The target was a bacterial lactoylglutathione lyase.

Target sequence: MEFLWATITVRNMEESLEFYQEIVGLSLNRRVQSNETTELAFLGDGQTQIELIHHSGRQAPETGKGISLGFAVEDLELMMERIKDKGLTMYDGPFAPNPHVRFFYVLDPNGLKIQFVERR

Starting minibinder, 74 residues: NEWMKYLSDEEYNRLSPEEKEEYRREVVRFVVDFGRELGGFTKEGAEKQIRFSLEGDEYADRVLKELEEYLRSQ

Predicted structure:
């Protein structure tokens, strides 16, 4: 069993691509026009990717409240500075519940919780 | 040292009253310093961290009282 990707239906493809590339730091793996009204983009070089789907002419569905996506960072303070420089605010946190993790959350352009995690 | 290891409810309850008081002050100092160092400190955020990190409602409530006192003294 392999975990291939998480899929996010996005409000605006360019806005979400900017967020996941420039803020999260994922690389664009591929981008395809699946049909006349549906565009796909896959982000990440790792074992598991983020899939973005945009349906032209439709509103994106509301994001589920009980899910978040976590990304490892080397330095949580620098990541906080990065999100502030990009005009974002922390959605929730910061948290340091044990000696092995520190993290905080932001929202992506679609309202999905994104967790940045520093580990030891 | 920089990253806090919180006592379990059982471990906390085994402490003497004086040890509990010193420990609660240490927890509050850590939580406030962490939030300020990161640049996102709010009282609400510190309260959430305390409730997220500590097992047991009475234990967390005592630490939350310590947070209130600490912030008031500044």
């Amino acid at each position: 069993m392999e975990f291939l990707w998480a899929t996010i239906t996005v409000r605006n493809m360019e806005e979400s691509l900017e967020f996941y590339q420039e803020i999260v730091g994922l690389s664009l793996n591929r981008r395809v026009q699946s049909n006349e009204t549906t565009e796909l983009a896959f982000l990440g070089d790792g074992q598991t990717q983020i899939e973005l789907i945009h349906h032209s002419g439709r509103q994106a569905p509301e994001t589920g409240k009980g899910i978040s996506l976590g990304f490892a960072v080397e330095d949580l303070e620098l990541m906080m500075e990065r999100i502030k420089d990009k005009g974002l605010t922390m959605y929730d946190g910061p948290f340091a519940p044990n000696p092995h993790v520190r993290f905080f959350y932001v929202l992506d352009p679609n309202g999905l919780k994104i967790q940045f995690v520093e580990r030891r | 040292n920089e990253w806090m290891k919180y006592l379990s409810d059982e471990e906390y309850n085994r402490l003497s009253p004086e040890e509990k008081e010193e420990y609660r002050r240490e927890v509050v100092r850590f939580v406030v310093d962490f939030g300020r160092e990161l640049g996102g400190f709010t009282k609400e955020g510190a309260e959430k961290q305390i409730r997220f990190s500590l097992e047991g409602d009475e234990y967390a409530d005592r630490v939350l009282k310590e947070l209130e006192e600490y912030l008031r003294s500044q």

All structures and effects here were predicted by computation, and none was confirmed by experiment.

Relative to the starting binder, which served as the reference, Tyr6→Ala made the predicted interaction with the target weaker. Tyr6, in the binder's N-terminal loop, had rested against target Pro97. Aromatic rings stack well on proline, and a methyl group probably could not replace that contact, although the variant's placement was too uncertain to confirm this.

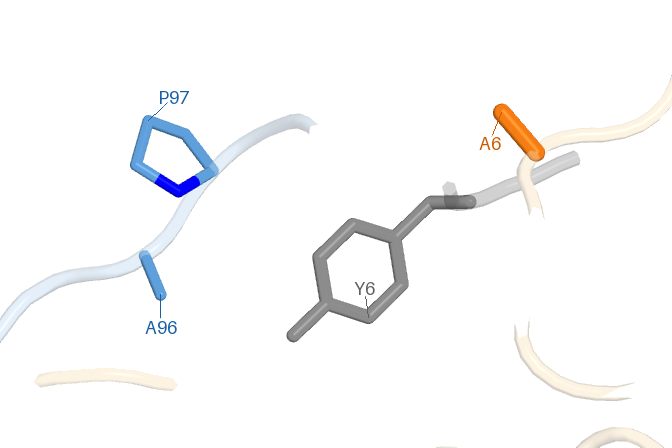
Tyr6→Ala overlaid on the reference pose near target Ala96 and Pro97, with the old side chain gray, the new one orange and target residues blue. Here and below, any dashes link polar atoms that lie close in one sampled model; the description keeps to bonds found in a majority of the models.

In the Ser53→Asp variant, the binder's modelled hold on the target was far weaker. Ser53, in binder helix 3, had only grazed target Ala96 and Pro97. No reliable arrangement emerged for the variant; a charge beside these nonpolar residues may have been costly to strip of water.

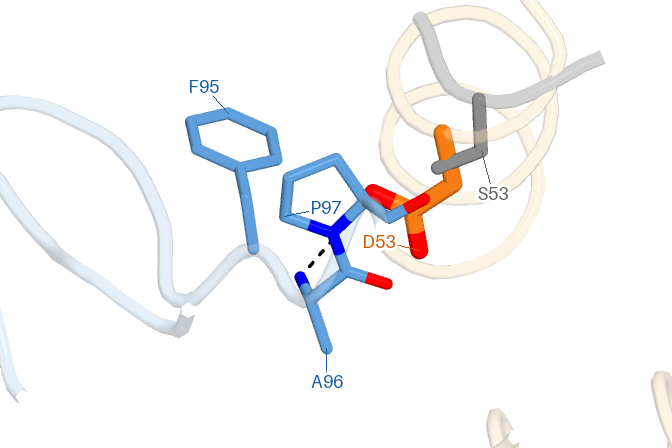
Ser53→Asp beside target Phe95, Ala96 and Pro97.

Trp3→Phe was checked in silico and looked like a major downgrade. From the binder's N-terminal loop, Trp3 had spanned two stretches of the target, Pro99 to Arg102 and Glu118 to Arg120. The variant could not be placed with confidence. Its smaller ring presumably could not bridge both stretches as the indole had.

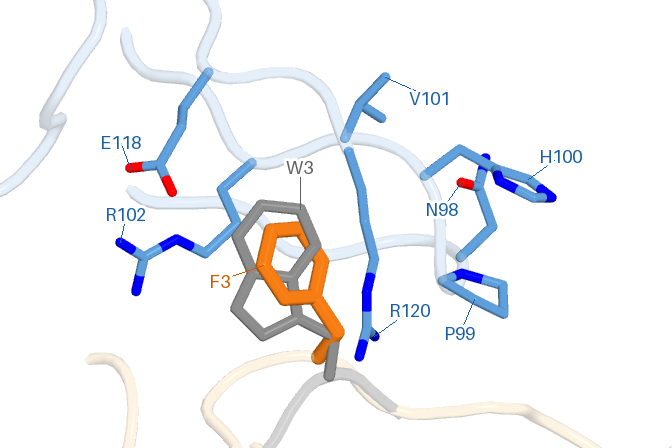
Trp3→Phe among target residues Asn98 to Arg102, Glu118 and Arg120.

Ser53→Trp was worth a look, because it severely impaired predicted binding. Serine had sat just within reach of target Ala96 and Pro97, so a bulky indole plausibly crowded that loop. The variant's own contacts remained uncertain.

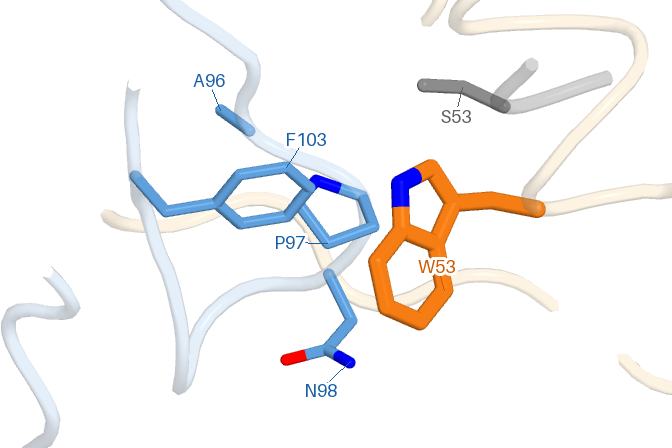
Ser53→Trp near target Ala96, Pro97, Asn98 and Phe103.

Under Tyr6→Gln, the binder's computed affinity moved sharply downward. No dependable complex was obtained. Glutamine offered length and hydrogen bonding but no ring to lay against target Pro97, which suggested that a polar side chain alone was not enough here.

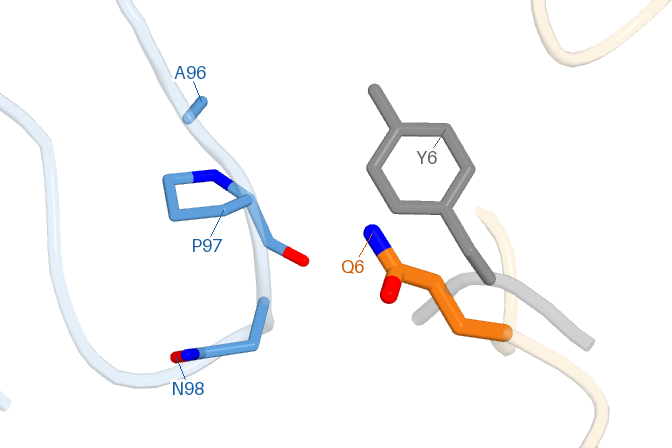
Tyr6→Gln overlaid on the reference pose, with target Ala96, Pro97 and Asn98.

Lys48→Thr was predicted to be highly detrimental to binding, relative to the reference. Lys48, in binder helix 3, had formed a salt bridge with target Asp92. The variant's binding mode was unresolved, but a short, neutral threonine could not have supplied that charge pair.

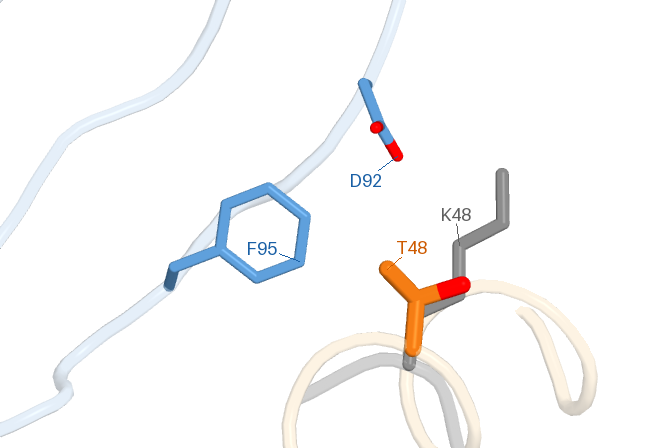
Lys48→Thr with target Asp92 and Phe95.

Relative to the reference, Phe30→Tyr made the predicted interaction stronger. The ring, in binder helix 2, still lay against target Ala96, and the added hydroxyl formed a hydrogen bond to target Arg102. Gaining a polar contact without giving up packing probably explained the benefit. Elsewhere, binder Asn1 gained a backbone hydrogen bond to target Arg120, and binder Phe34 reached target Leu76. This variant became the reference.

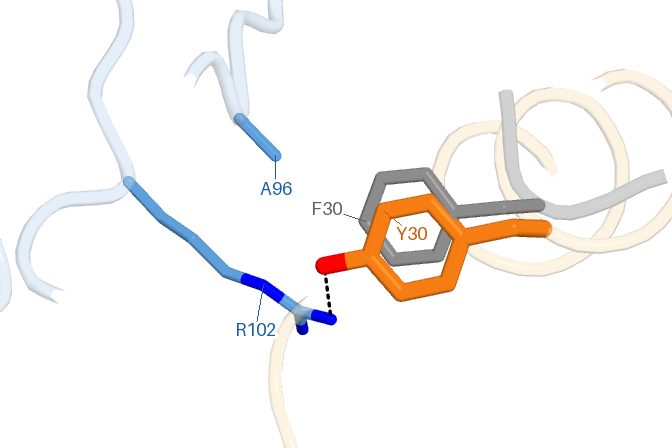
Phe30→Tyr with target Ala96 and Arg102.

In the Trp3→Phe variant of this new reference, the binder's expected hold was again far weaker. The indole's broad contact, from target Pro99 across to Arg120, gave way to an uncertain fit. Tyr30 apparently could not compensate for the smaller ring.

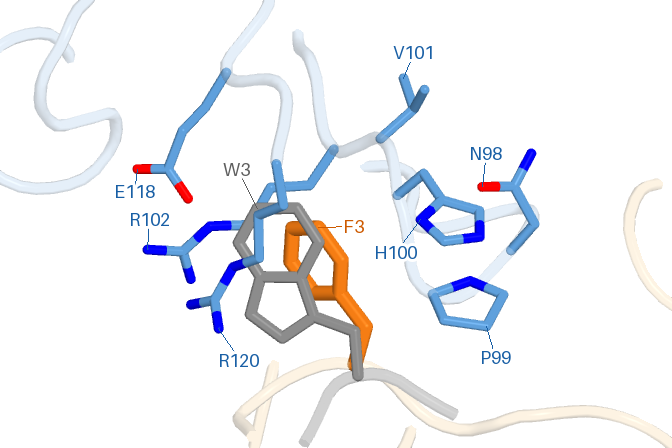
Trp3→Phe with target Asn98 to Arg102, Glu118 and Arg120.

Checked in silico, Tyr6→Leu looked like a large downgrade. No trustworthy geometry showed whether leucine still met target Pro97. As with alanine and glutamine, the flat ring was gone, and hydrophobic bulk did not seem to substitute for it.

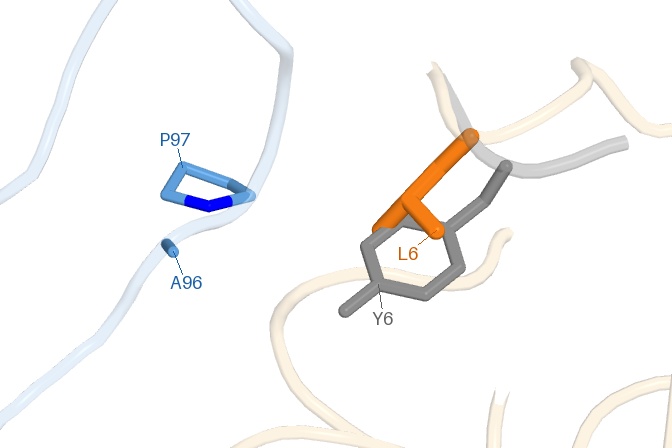
Tyr6→Leu near target Ala96 and Pro97.

Gln49→Leu merited a look, because it greatly impaired modelled binding. Gln49, in binder helix 3, had leaned on target Phe95 and hydrogen-bonded to the backbone of target Ala96. The variant had no well-defined position on the target. Leucine, similar in size but lacking the amide, may have left that backbone without a partner.

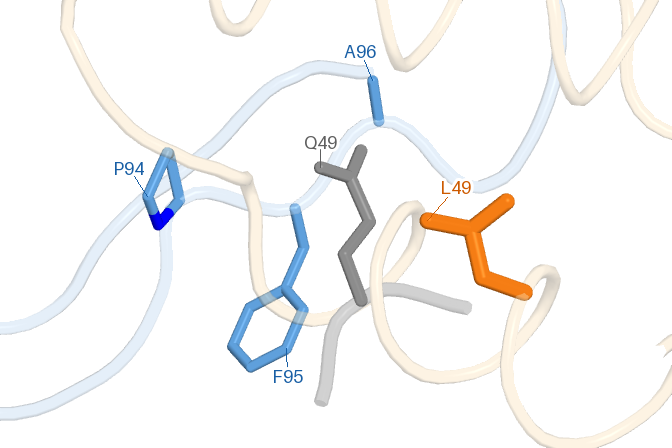
Gln49→Leu overlaid on the reference pose, with target Pro94, Phe95 and Ala96.

Under Lys48→Ala, predicted affinity fell steeply. In this reference the lysine had both paired with target Asp92 and lain along target Phe95. Alanine had neither the charge nor the reach, a likely cause of the loss, though its contacts could not be established.

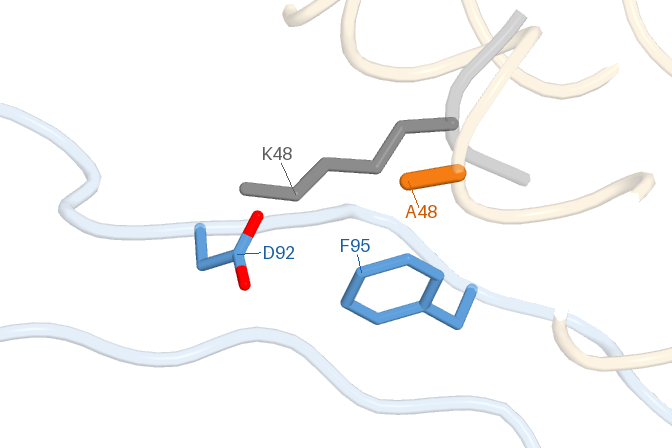
Lys48→Ala beside target Asp92 and Phe95.

Gly40→Val was predicted to be beneficial for binding, relative to the reference. Gly40, in the loop between binder helices 2 and 3, had merely brushed target Lys84. Valine nestled against target Met80 and Pro94, and probably helped by covering this nonpolar patch. Binder Leu38 also gained contact with target Met80, as did binder Gln49 with target Ala96, while binder Phe34 and Leu38 lost theirs with target Leu76. Val40 joined Tyr30 in the reference.

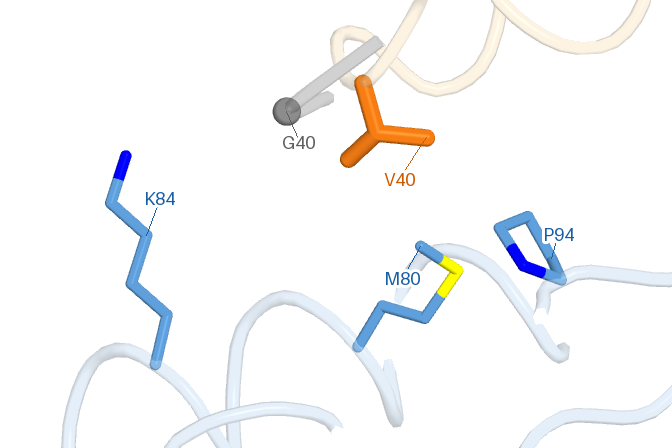
Gly40→Val with target Met80, Lys84 and Pro94.

Against that reference, Tyr6→Val made the computed interaction far weaker. The variant could not be positioned reliably. A short, branched side chain seemed no more able than the earlier replacements to stand in for the ring on target Pro97.

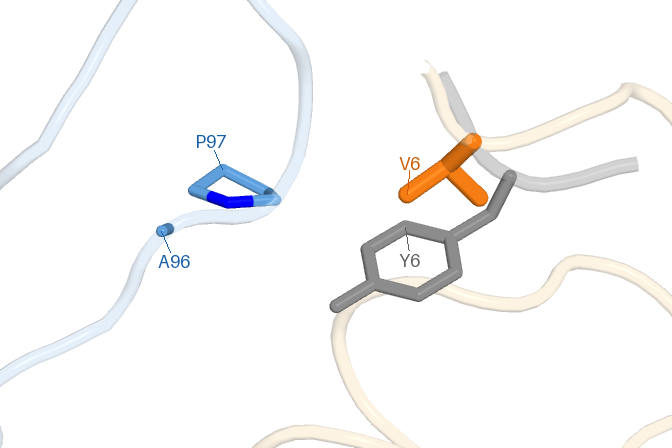
Tyr6→Val near target Ala96 and Pro97.

In the Met4→Leu variant, the binder's predicted hold was weaker. At this position in the binder's N-terminal loop, methionine and leucine alike only skimmed target Asn98 and Pro99, so the contacts did not explain the loss. Met4 was kept.

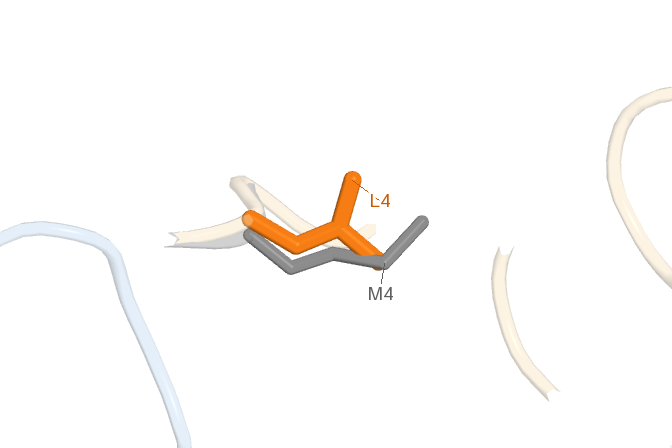
Met4→Leu, with no target residue near enough to be drawn.

Phe52→Glu, checked in silico, looked like a severe downgrade. Phe52, in binder helix 3, had sat among target Phe95, Pro97 and Phe103. The variant yielded no convincing complex, plausibly because the mutation both removed ring packing and brought a charge to a hydrophobic cluster.

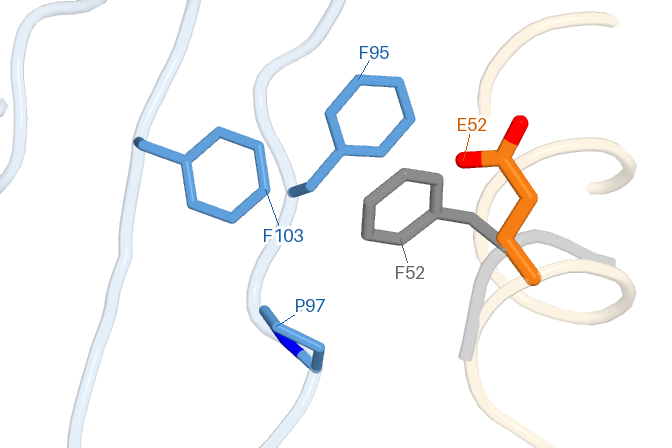
Phe52→Glu among target Phe95, Pro97 and Phe103.

Lys48→Gly was worth noting, because it badly impaired predicted binding. The salt bridge to target Asp92 disappeared, and only a glancing contact with target Phe95 remained. Glycine may also have loosened the helix, but the factor shared with threonine and alanine was the loss of a long, positive side chain.

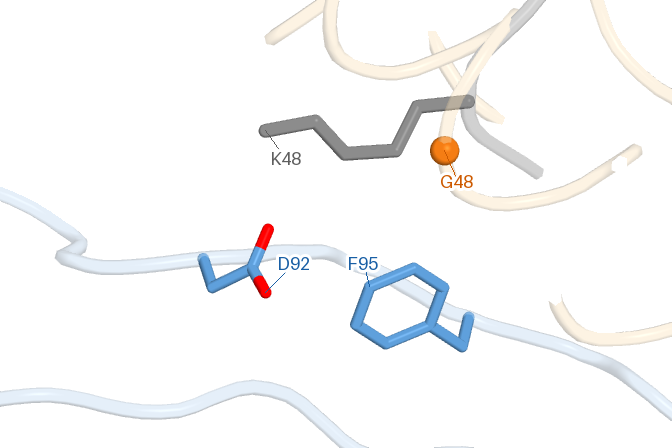
Lys48→Gly with target Asp92 and Phe95.

Under Ser53→Thr, the binder's computed affinity moved upward. Threonine pressed against target Pro97, which serine had scarcely reached. Read alongside the aspartate and tryptophan variants, this suggested a small gap that suited an extra methyl group but neither a negative charge nor a large ring. Binder Tyr30 registered added packing with target Ala96, while binder Lys48 and Gln49 lost theirs with target Phe95 and Ala96, respectively. Thr53 was carried forward with Tyr30 and Val40.

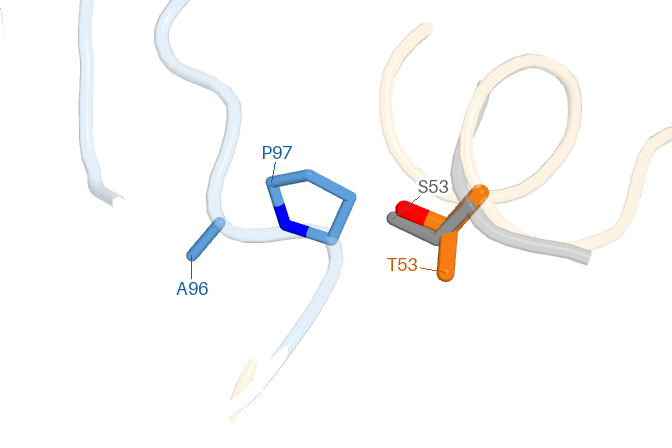
Ser53→Thr beside target Ala96 and Pro97.

Tyr30→Asp came out of the prediction as strongly detrimental to binding. The packing against target Ala96 and the hydrogen bond to target Arg102 both vanished, and aspartate found no consistent partner. Although opposite in charge to the arginine, it was probably too short to reach it. Binder Trp3 also lost target Arg119, and contact with target Phe95 passed from binder Gln49 to Lys48. The reference kept Tyr30.

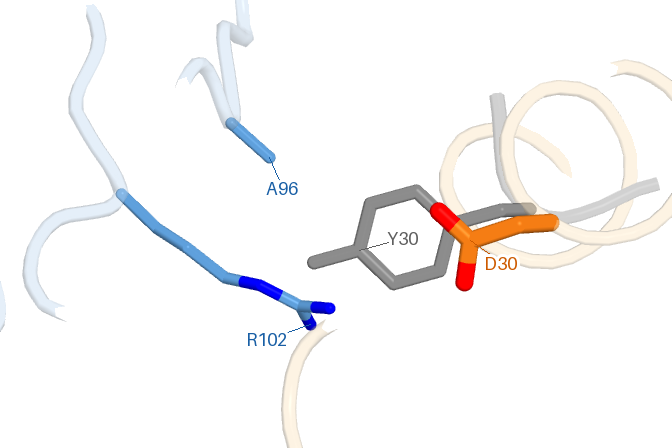
Tyr30→Asp with target Ala96 and Arg102.

Relative to the reference, Glu37→Arg made the predicted interaction stronger. Glu37, in binder helix 2, had formed a salt bridge with target Arg102 but also sat close to the like charge of target Glu77. Arginine lay against Glu77 and formed a salt bridge with it instead. Turning that repulsion into attraction apparently outweighed the lost pairing, and the variant became the reference.

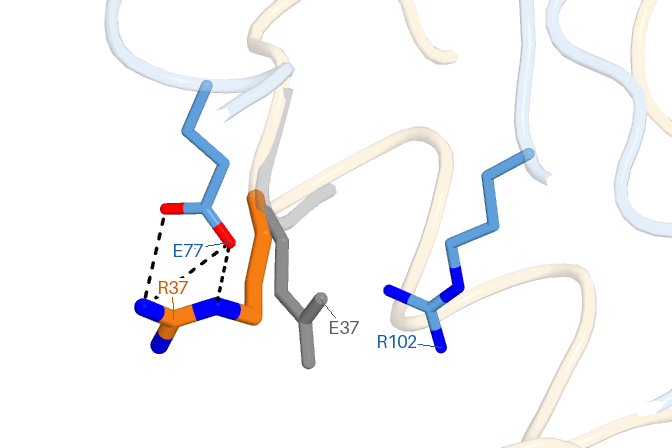
Glu37→Arg with target Glu77 and Arg102.

The best-ranked design of the series carried Phe30→Tyr/Glu37→Arg/Gly40→Val/Ser53→Thr. It was predicted to bind far better than the start, and its interface was modelled with confidence.

Final sequence: NEWMKYLSDEEYNRLSPEEKEEYRREVVRYVVDFGRRLGVFTKEGAEKQIRFTLEGDEYADRVLKELEEYLRSQ

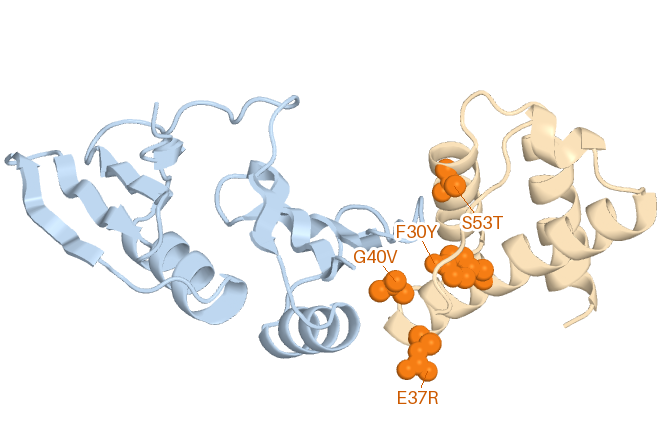
The whole final complex, with the target pale blue, the binder pale orange and side chains that differ from the start as orange spheres.

The predictions favored a binder that surrounded the target's Pro94 to His100 loop with aromatic side chains. Binder Trp3 bridged the end of that loop and the target's C-terminus, Tyr6 and Phe52 both met target Pro97, and Phe34 covered target Leu76, Pro94 to Ala96, and Arg102. Smaller side chains completed the fit, with binder Val40 against target Met80, Met90 and Pro94, and binder Thr53 against target Pro97. Binder Lys5 touched target Pro99, and binder Leu38 and Gly39 made backbone hydrogen bonds to target Lys84, but these positions, like Phe34, were never varied.

Around that core, the predictions favored polar groups with the reach and charge to match their partners: on the binder, a tyrosine at 30 for target Arg102, an arginine at 37 for target Glu77, a lysine at 48 for target Asp92, and a glutamine at 49 for the target's loop backbone, at Pro94 in the final model. They disfavored a smaller ring at binder position 3, non-aromatic replacements at 6, leucine at 4 or 49, short neutral residues at 48, acidic side chains at 30, 37, 52 or 53, and a bulky ring at 53.